Q: Which surface of the target does this nanobody cover? The target is a nucleotidyltransferase domain-containing protein from a Gammaproteobacteria bacterium.

Target: MLGDAAMTKAMLDTMEERTANRETVDAATVRIMDAFVERLGKADLPEVQRVLLYGSRARGNWHEESDVDIAVVFRGEAPRAFPFGLLRRLSRIAHEAMWATGCAIYPSAKPVFEAQIKEPSTAGNAAFFESLATEGIEWTPRNG

Starting nanobody: EVQLVESGGGLVQAGGSLRLSCVASGIDISGDGLAWYRQPPGNERDWVATIRDDRTLYADSVKGRFTVSRDNAKNTLYLQMNSLEPEDTATYYCWDFDKDIWGQGTLVTVSS

Predicted structure:
């Protein structure tokens, strides 16, 4: 069971998928993501579909002072007006999580919407949404 | 009549410096967590720097170039920006994290 040669490709893909959620992500990022998601779950917000880790901490090319880049995915389409209310709420949660984890690394959280990820060609920042779709790591709470 | 008002923005050449001010009126921002955000043209608003108590934190892209500070006697938050690059072009906003109050923004344009 421990030998690599005994495992099927499907088993290896499943292990890699679970590793990408937690084990391939550095300990500081895990602590910050967990602190952020815990507080997010208690906040008065529209329904959150997913929380995605992206950027250098997701790619594995981070350094100790790298930000933790977070996309909070809300249901539906992006509103016409920039959702400043959501940004303010996520920024407050991010700062609370930063202070709770020692104030050394900032969890940079942005609101995004399902439609932007499904159809990145819609707005002027298509490259960003394409990168979320390819490198984003879905973060599930410990209880999930 | 509670507001935060940014000033000090303008046009500057790459390599130059600017000092932004954020003056609070109608509230006392002493002891509050304060932050700077910026919104580049056509992009989303991004975090720049935070100060609370004795601690400061900076986004990776500005570390070593920008310094956030406060003067409680003047009820003012500052952002000293050195070694400016064209990528620093944005509208800069101050934010009182504890009271959830944002300023109206000041435009910084860095020309190459």
């Amino acid at each position: 069971m421990l030998g690599d040669a005994a495992m099927t490709k499907a088993m290896l893909d499943t292990m890699e998928e679970r590793t990408a959620n937690r084990e391939t992500v550095d300990a500081a990022t895990v602590r910050i993501m967990d602190a952020f998601v815990e507080r997010l779950g208690k906040a008065d917000l529209p329904e959150v579909q997913r929380v995605l880790l992206y950027g250098s901490r997701a790619r594995g090319n981070w350094h100790e002072e790298s930000d933790v880049d977070i996309a909070v995915v809300f249901r539906g389409e992006a509103p016409r007006a920039f959702p400043f209310g959501l940004l303010r709420r996520l920024s407050r949660i991010a700062h609370e999580a930063m202070w709770a984890t020692g104030c050394a690394i900032y969890p940079s959280a942005k609101p995004v919407f399902e439609a932007q990820i499904k159809e990145p060609s819609t707005a002027g920042n298509a490259a960003f949404f394409e990168s979320l779709a390819t490198e984003g790591i879905e973060w599930t709470p410990r209880n999930g | 009549e509670v507001q935060l008002v940014e000033s000090g923005g303008g046009l500057v050449q790459a390599g130059g410096s600017l000092r932004l001010s954020c003056v609070a009126s109608g509230i006392d921002i002493s002891g509050d967590g304060l932050a700077w955000y910026r919104q580049p043209p056509g992009n989303e608003r991004d975090w720049v720097a935070t100060i609370r108590d004795d601690r400061t934190l900076y986004a990776d892209s500005v570390k070593g170039r920008f310094t956030v500070s406060r003067d409680n006697a003047k009820n003012t938050l500052y952002l000293q920006m050195n070694s400016l690059e064209p990528e620093d072009t944005a509208t800069y906003y101050c934010w009182d994290f504890d009271k959830d109050i944002w300023g109206q923004g000041t435009l910084v344009t860095v020309s190459s």

A: It covers a helical face running from target F84 to W99, the following loop through Y106, and a patch around E65 and D67, using its framework, CDR2 and CDR3. Numbering is sequential along each chain. All structures and outcomes here come from prediction, with no affinity measured.

Q: What happens with S30K, R55P and F97T together in the binder?

A: This candidate is predicted to bind better and becomes the current lead. In CDR3, F97 lies against target R92 and H95, with a backbone hydrogen bond to R92, while T97 meets H95 and W99. Binder D100 gains a salt bridge to target R92. Position 30 in CDR1 has no steady contact, and position 55 in CDR2 keeps touching target C103. This comparison alone cannot divide the credit.

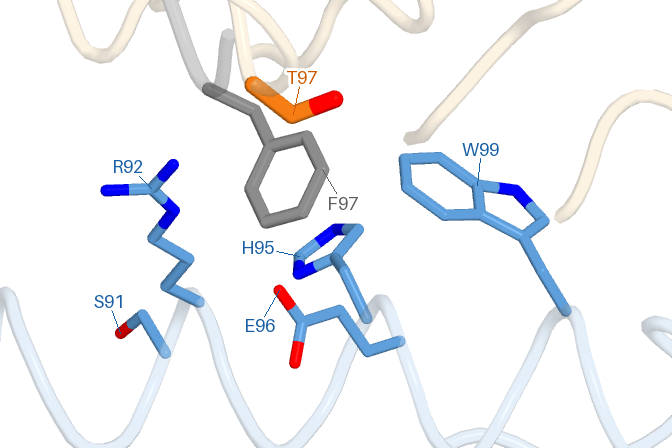
F97T, with the old side chain gray, the new one orange, and target residues including R92, H95 and W99 blue. The close-ups each come from a single predicted structure, whose polar contacts are dashed; the text counts only contacts that most of the models share.

Q: What about adding G33S, T50I and D98R?

A: Computed binding goes down sharply, so none is kept. In the current lead, T50 in CDR2 hydrogen-bonds to target H95, while G33 in CDR1 and D98 in CDR3 graze target W99. The candidate has no reliable modelled placement, leaving the cause open.

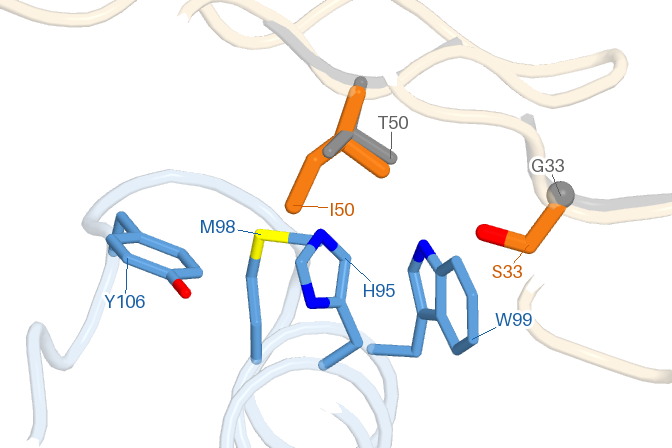
T50I and G33S, laid onto the earlier design's pose, near target H95, M98, W99 and Y106.

Q: And the reversal T97F?

A: It is predicted to diminish binding, so T97 stays. The phenylalanine keeps target H95 and W99 and regains contact with R92, backbone hydrogen bond included, so the contacts don't explain the loss. The reversal does isolate a preference for threonine, perhaps because it fits more easily against the helix.

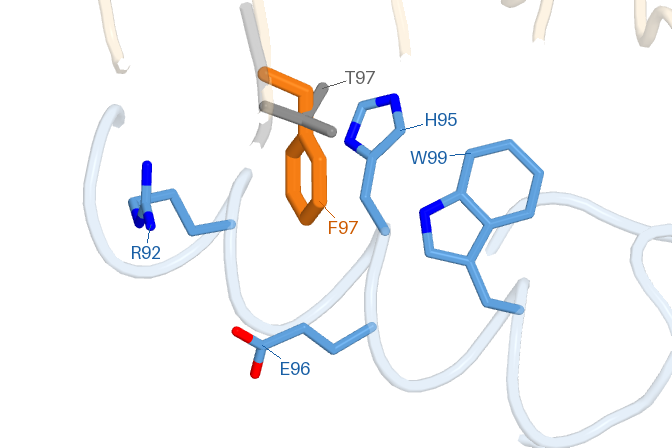
T97F beside target R92, H95 and W99.

Q: How does T50H fare?

A: It is predicted to bind worse and is dropped. Threonine hydrogen-bonds to target H95 and rests against H95 and W99, whereas the histidine candidate cannot be placed with confidence. Histidine can form hydrogen bonds too, but its ring may be too large here.

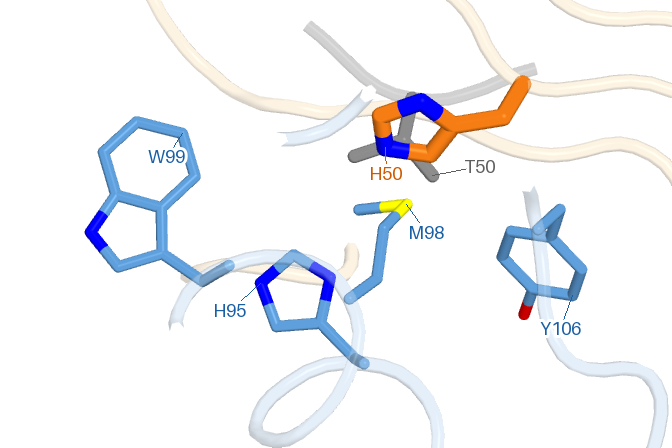
T50H beside target H95, M98, W99 and Y106.

Q: What does K99R in the binder's CDR3 do?

A: It brings a predicted gain and joins the current lead. Neither side chain contacts the target steadily. Elsewhere, binder E44 meets target K110, and binder D100 loses its salt bridge to target R92, but these shifts offer no clear explanation.

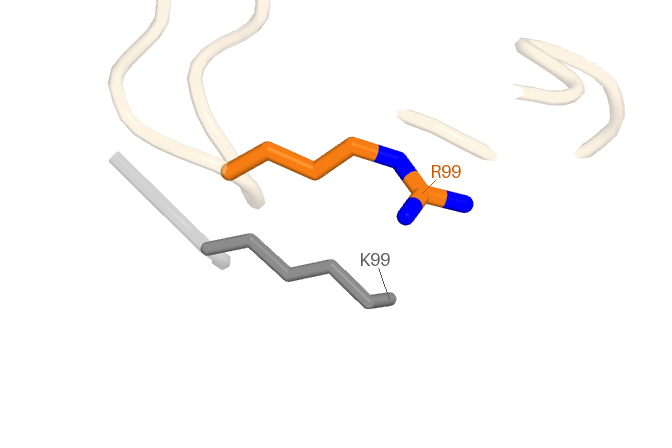
K99R, with no target residue close enough to be drawn.

Q: And R52V in CDR2?

A: That is a large predicted loss, so R52 stays. Arginine lies against target W99, and with valine no dependable complex emerges. A long, positively charged side chain suits an aromatic ring, which valine may be too short to reach.

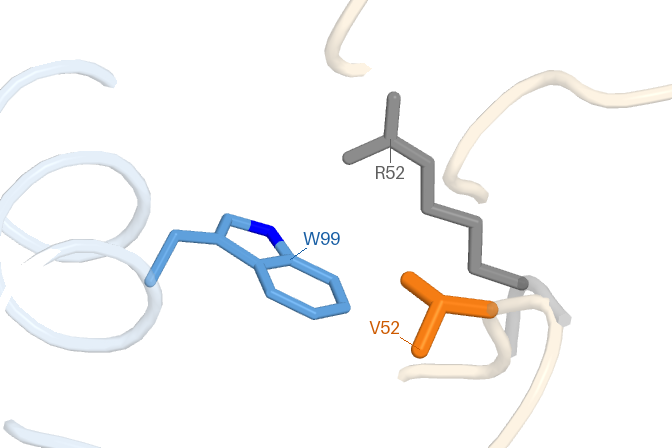
R52V beside target W99.

Q: What comes of D54W, T97Y and D100E?

A: The candidate is predicted to bind far worse and is set aside. In the current lead, D54 has no steady partner, T97 touches target W99 and hydrogen-bonds through its backbone to R92, and D100 forms a salt bridge with target R88. The new contacts are uncertain. Tyrosine may share phenylalanine's drawback at 97, but no substitution is isolated.

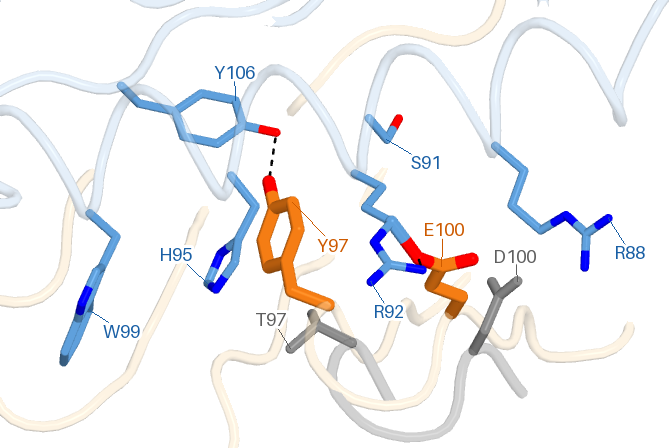
T97Y and D100E near target R88, R92, H95 and W99.

Q: How about D98P?

A: It is predicted to boost binding and is carried forward. Aspartate brushes target R92 and W99, and proline only R92. Binder L57 gains target I105 and binder W102 gains target R88, while D100 stops leaning on target R92. Proline restricts the backbone, so it may help by shaping CDR3.

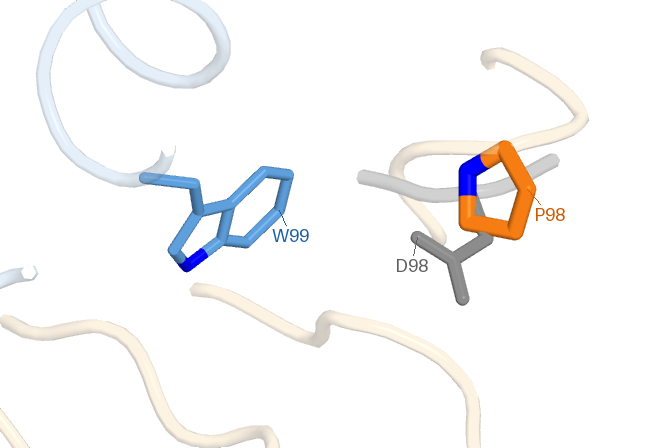
D98P near target W99.

Q: What about A35I, T50K and R99G?

A: Computed binding goes far down, and the current lead stands. The candidate replaces T50, the hydrogen-bond partner of target H95, along with A35 and R99, which only skim target H95 and R92 respectively. Its placement is unresolved. Crowding near H95 is plausible, but the substitutions cannot be separated.

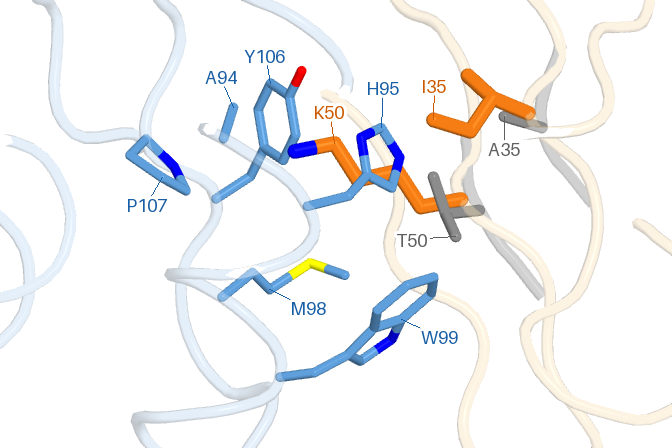
T50K and A35I, laid onto the earlier design's pose, near target H95, M98 and Y106.

Q: And W95H in the binder's CDR3?

A: It is predicted to diminish binding greatly and is dropped. Binder W95 spreads across target S91, R92 and H95, while histidine yields no trustworthy arrangement. Its smaller, more polar ring probably cannot cover that stretch of helix.

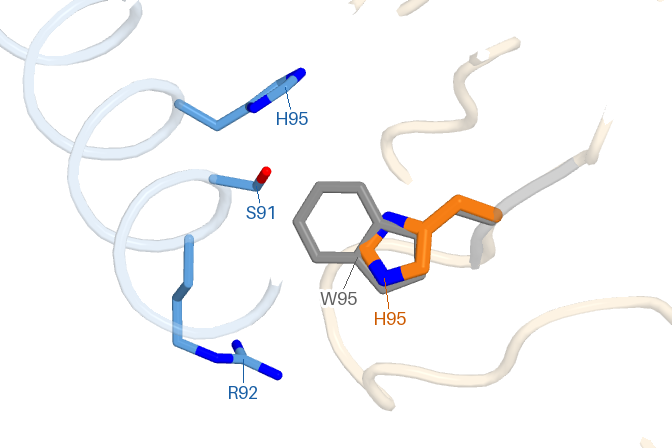
Binder W95H, laid onto the earlier design's pose, beside target S91, R92 and H95.

Q: What does T50M do?

A: It gives a large predicted loss, so T50 stays. Methionine touches target H95 and reaches M98 and Y106, but the hydrogen bond to H95 disappears, and binder L57 loses target C103 and I105. Extra nonpolar bulk seems a poor trade for a small hydroxyl-bearing side chain.

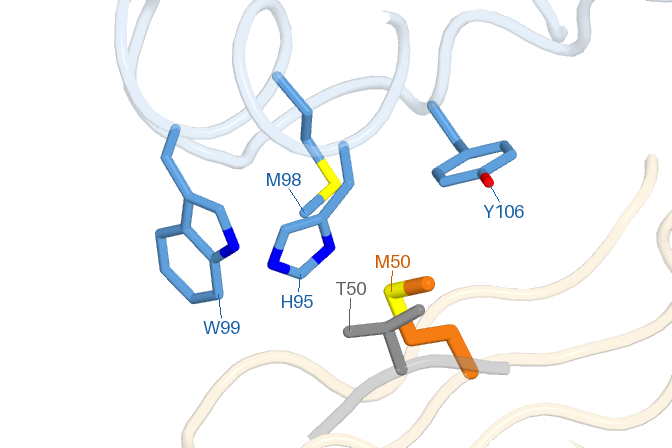
T50M beside target H95, M98, W99 and Y106.

Q: How do G33K, T50I and T97S fare together?

A: They are predicted to diminish binding severely, and none is kept. The modelled complex is too uncertain to read. Isoleucine lacks T50's hydroxyl for target H95, lysine adds bulk near target W99, and serine trims a side chain touching W99. Any of these could contribute.

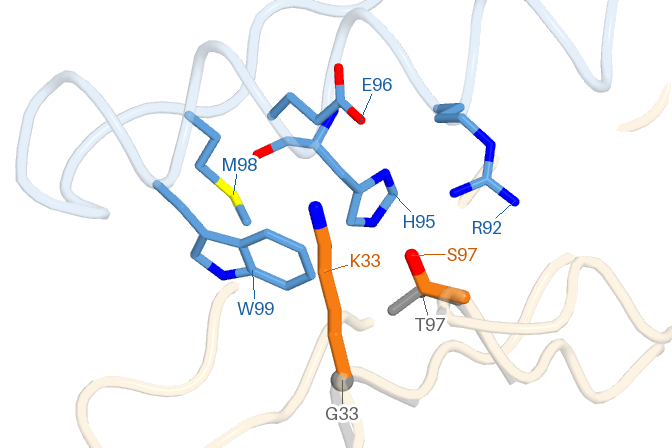
T97S and G33K, laid onto the earlier design's pose, near target R92, H95 and W99.

Q: And G33L alone?

A: This candidate is predicted to bind much worse, so glycine stays. G33 lies just within reach of target W99, and leucine leaves the binder without a convincing placement. There may be little room for a side chain, or CDR1 may need glycine's backbone freedom.

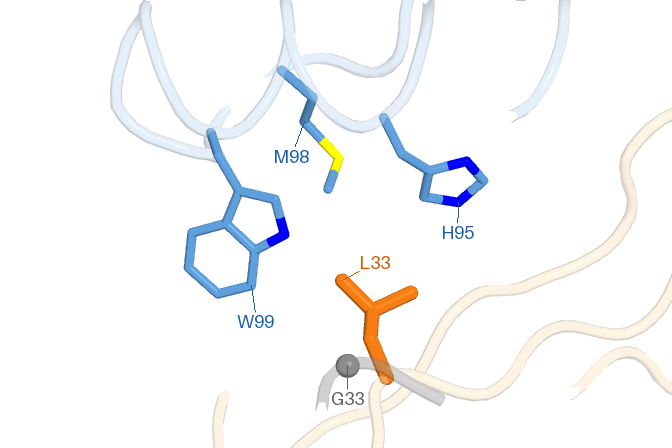
G33L near target H95, M98 and W99.

Q: What about binder W95V?

A: Computed binding goes down steeply, and W95 is retained. No reliable interface replaces tryptophan's contacts with target S91, R92 and H95. Valine is nonpolar but small, which suggests that hydrophobicity alone is insufficient.

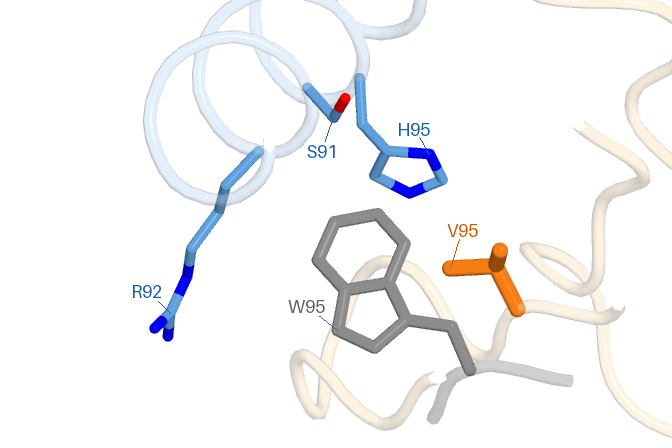
Binder W95V beside target S91, R92 and H95.

Q: What happens with L57A in CDR2?

A: It is a large predicted loss and is discarded. Leucine nestles among target M98, C103, A104 and I105, whereas alanine reaches only M98. Shortening the side chain probably leaves this hydrophobic patch poorly covered.

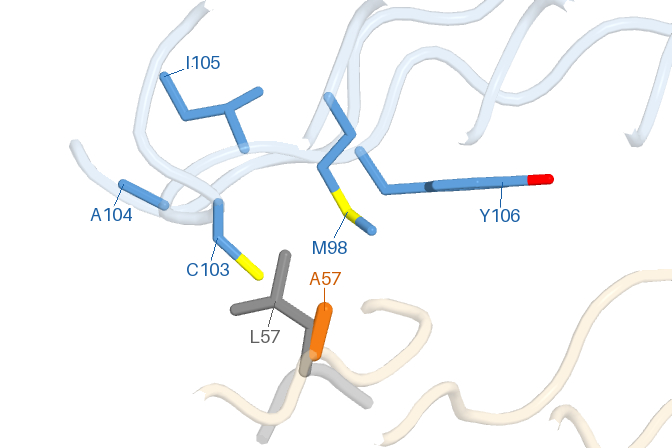
L57A beside target M98, C103, A104 and I105.

Q: And binder W95Y?

A: It is predicted to bind far worse, so tryptophan stays. Tyrosine keeps target H95 but loses S91 and R92, and binder T97 loses its backbone hydrogen bond to R92. As with histidine and valine, tryptophan's breadth appears to be what is missing.

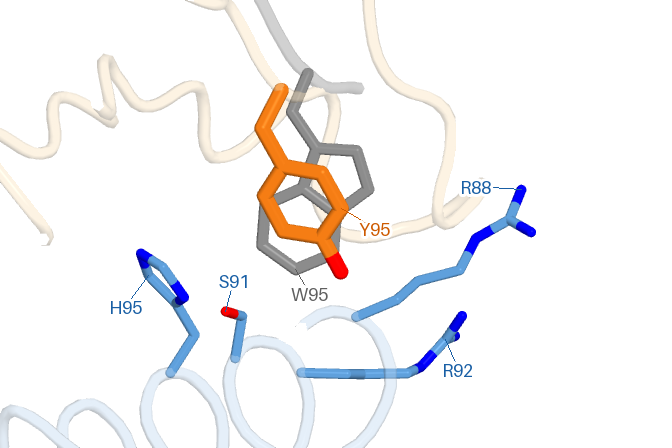
Binder W95Y near target R88, S91, R92 and H95.

Q: What does A59G in CDR2 do?

A: Computed binding is essentially unchanged, and the current lead keeps alanine. Both residues only brush target D67, so the methyl group seems to matter little.

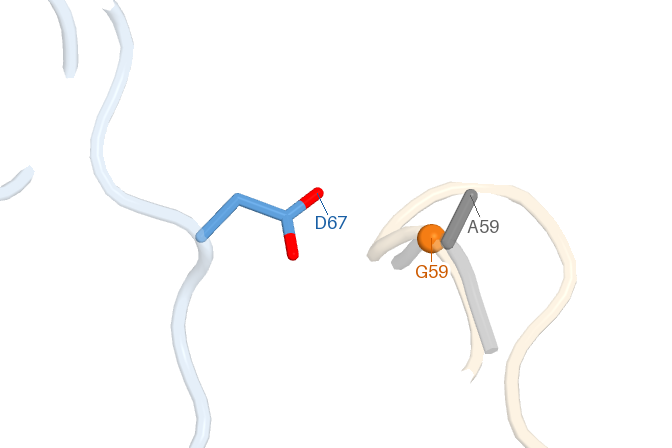
A59G near target D67.

Q: Which design comes out best overall?

A: The one carrying S30K, R55P, F97T, D98P and K99R. It is predicted to bind far better than the start, with a confidently modelled interface.

Final nanobody: EVQLVESGGGLVQAGGSLRLSCVASGIDIKGDGLAWYRQPPGNERDWVATIRDDPTLYADSVKGRFTVSRDNAKNTLYLQMNSLEPEDTATYYCWDTPRDIWGQGTLVTVSS

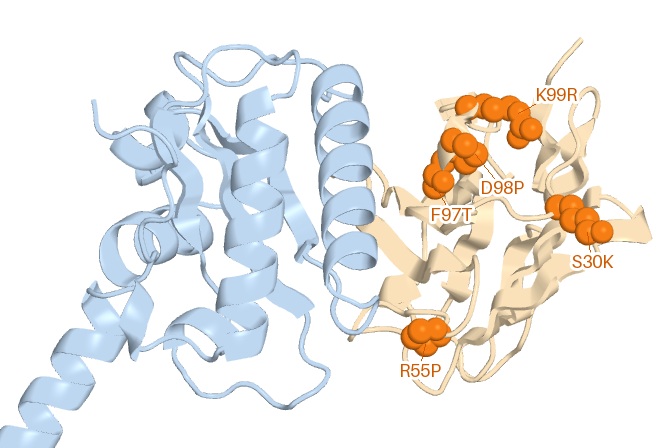
The whole final complex, with the target pale blue, the binder pale orange and the side chains that differ from the start as orange spheres.

Q: What does this target want from a binder?

A: Along the helix, the predictions favor a broad tryptophan at binder 95 over target S91, R92 and H95, a small threonine at 50 to hydrogen-bond with H95, and a long arginine at 52 against target W99. They also favor leucine at 57 for the hydrophobic patch of target M98 and C103 to I105.

In CDR3 they prefer T97 to phenylalanine, along with P98 and R99, whose benefits may be indirect. Binder Y37, R45, W47 and D100 add modelled contacts, though no candidate isolates them. The predictions argue against bulk at binder 33 or 50, and against smaller side chains at 52, 57 or 95.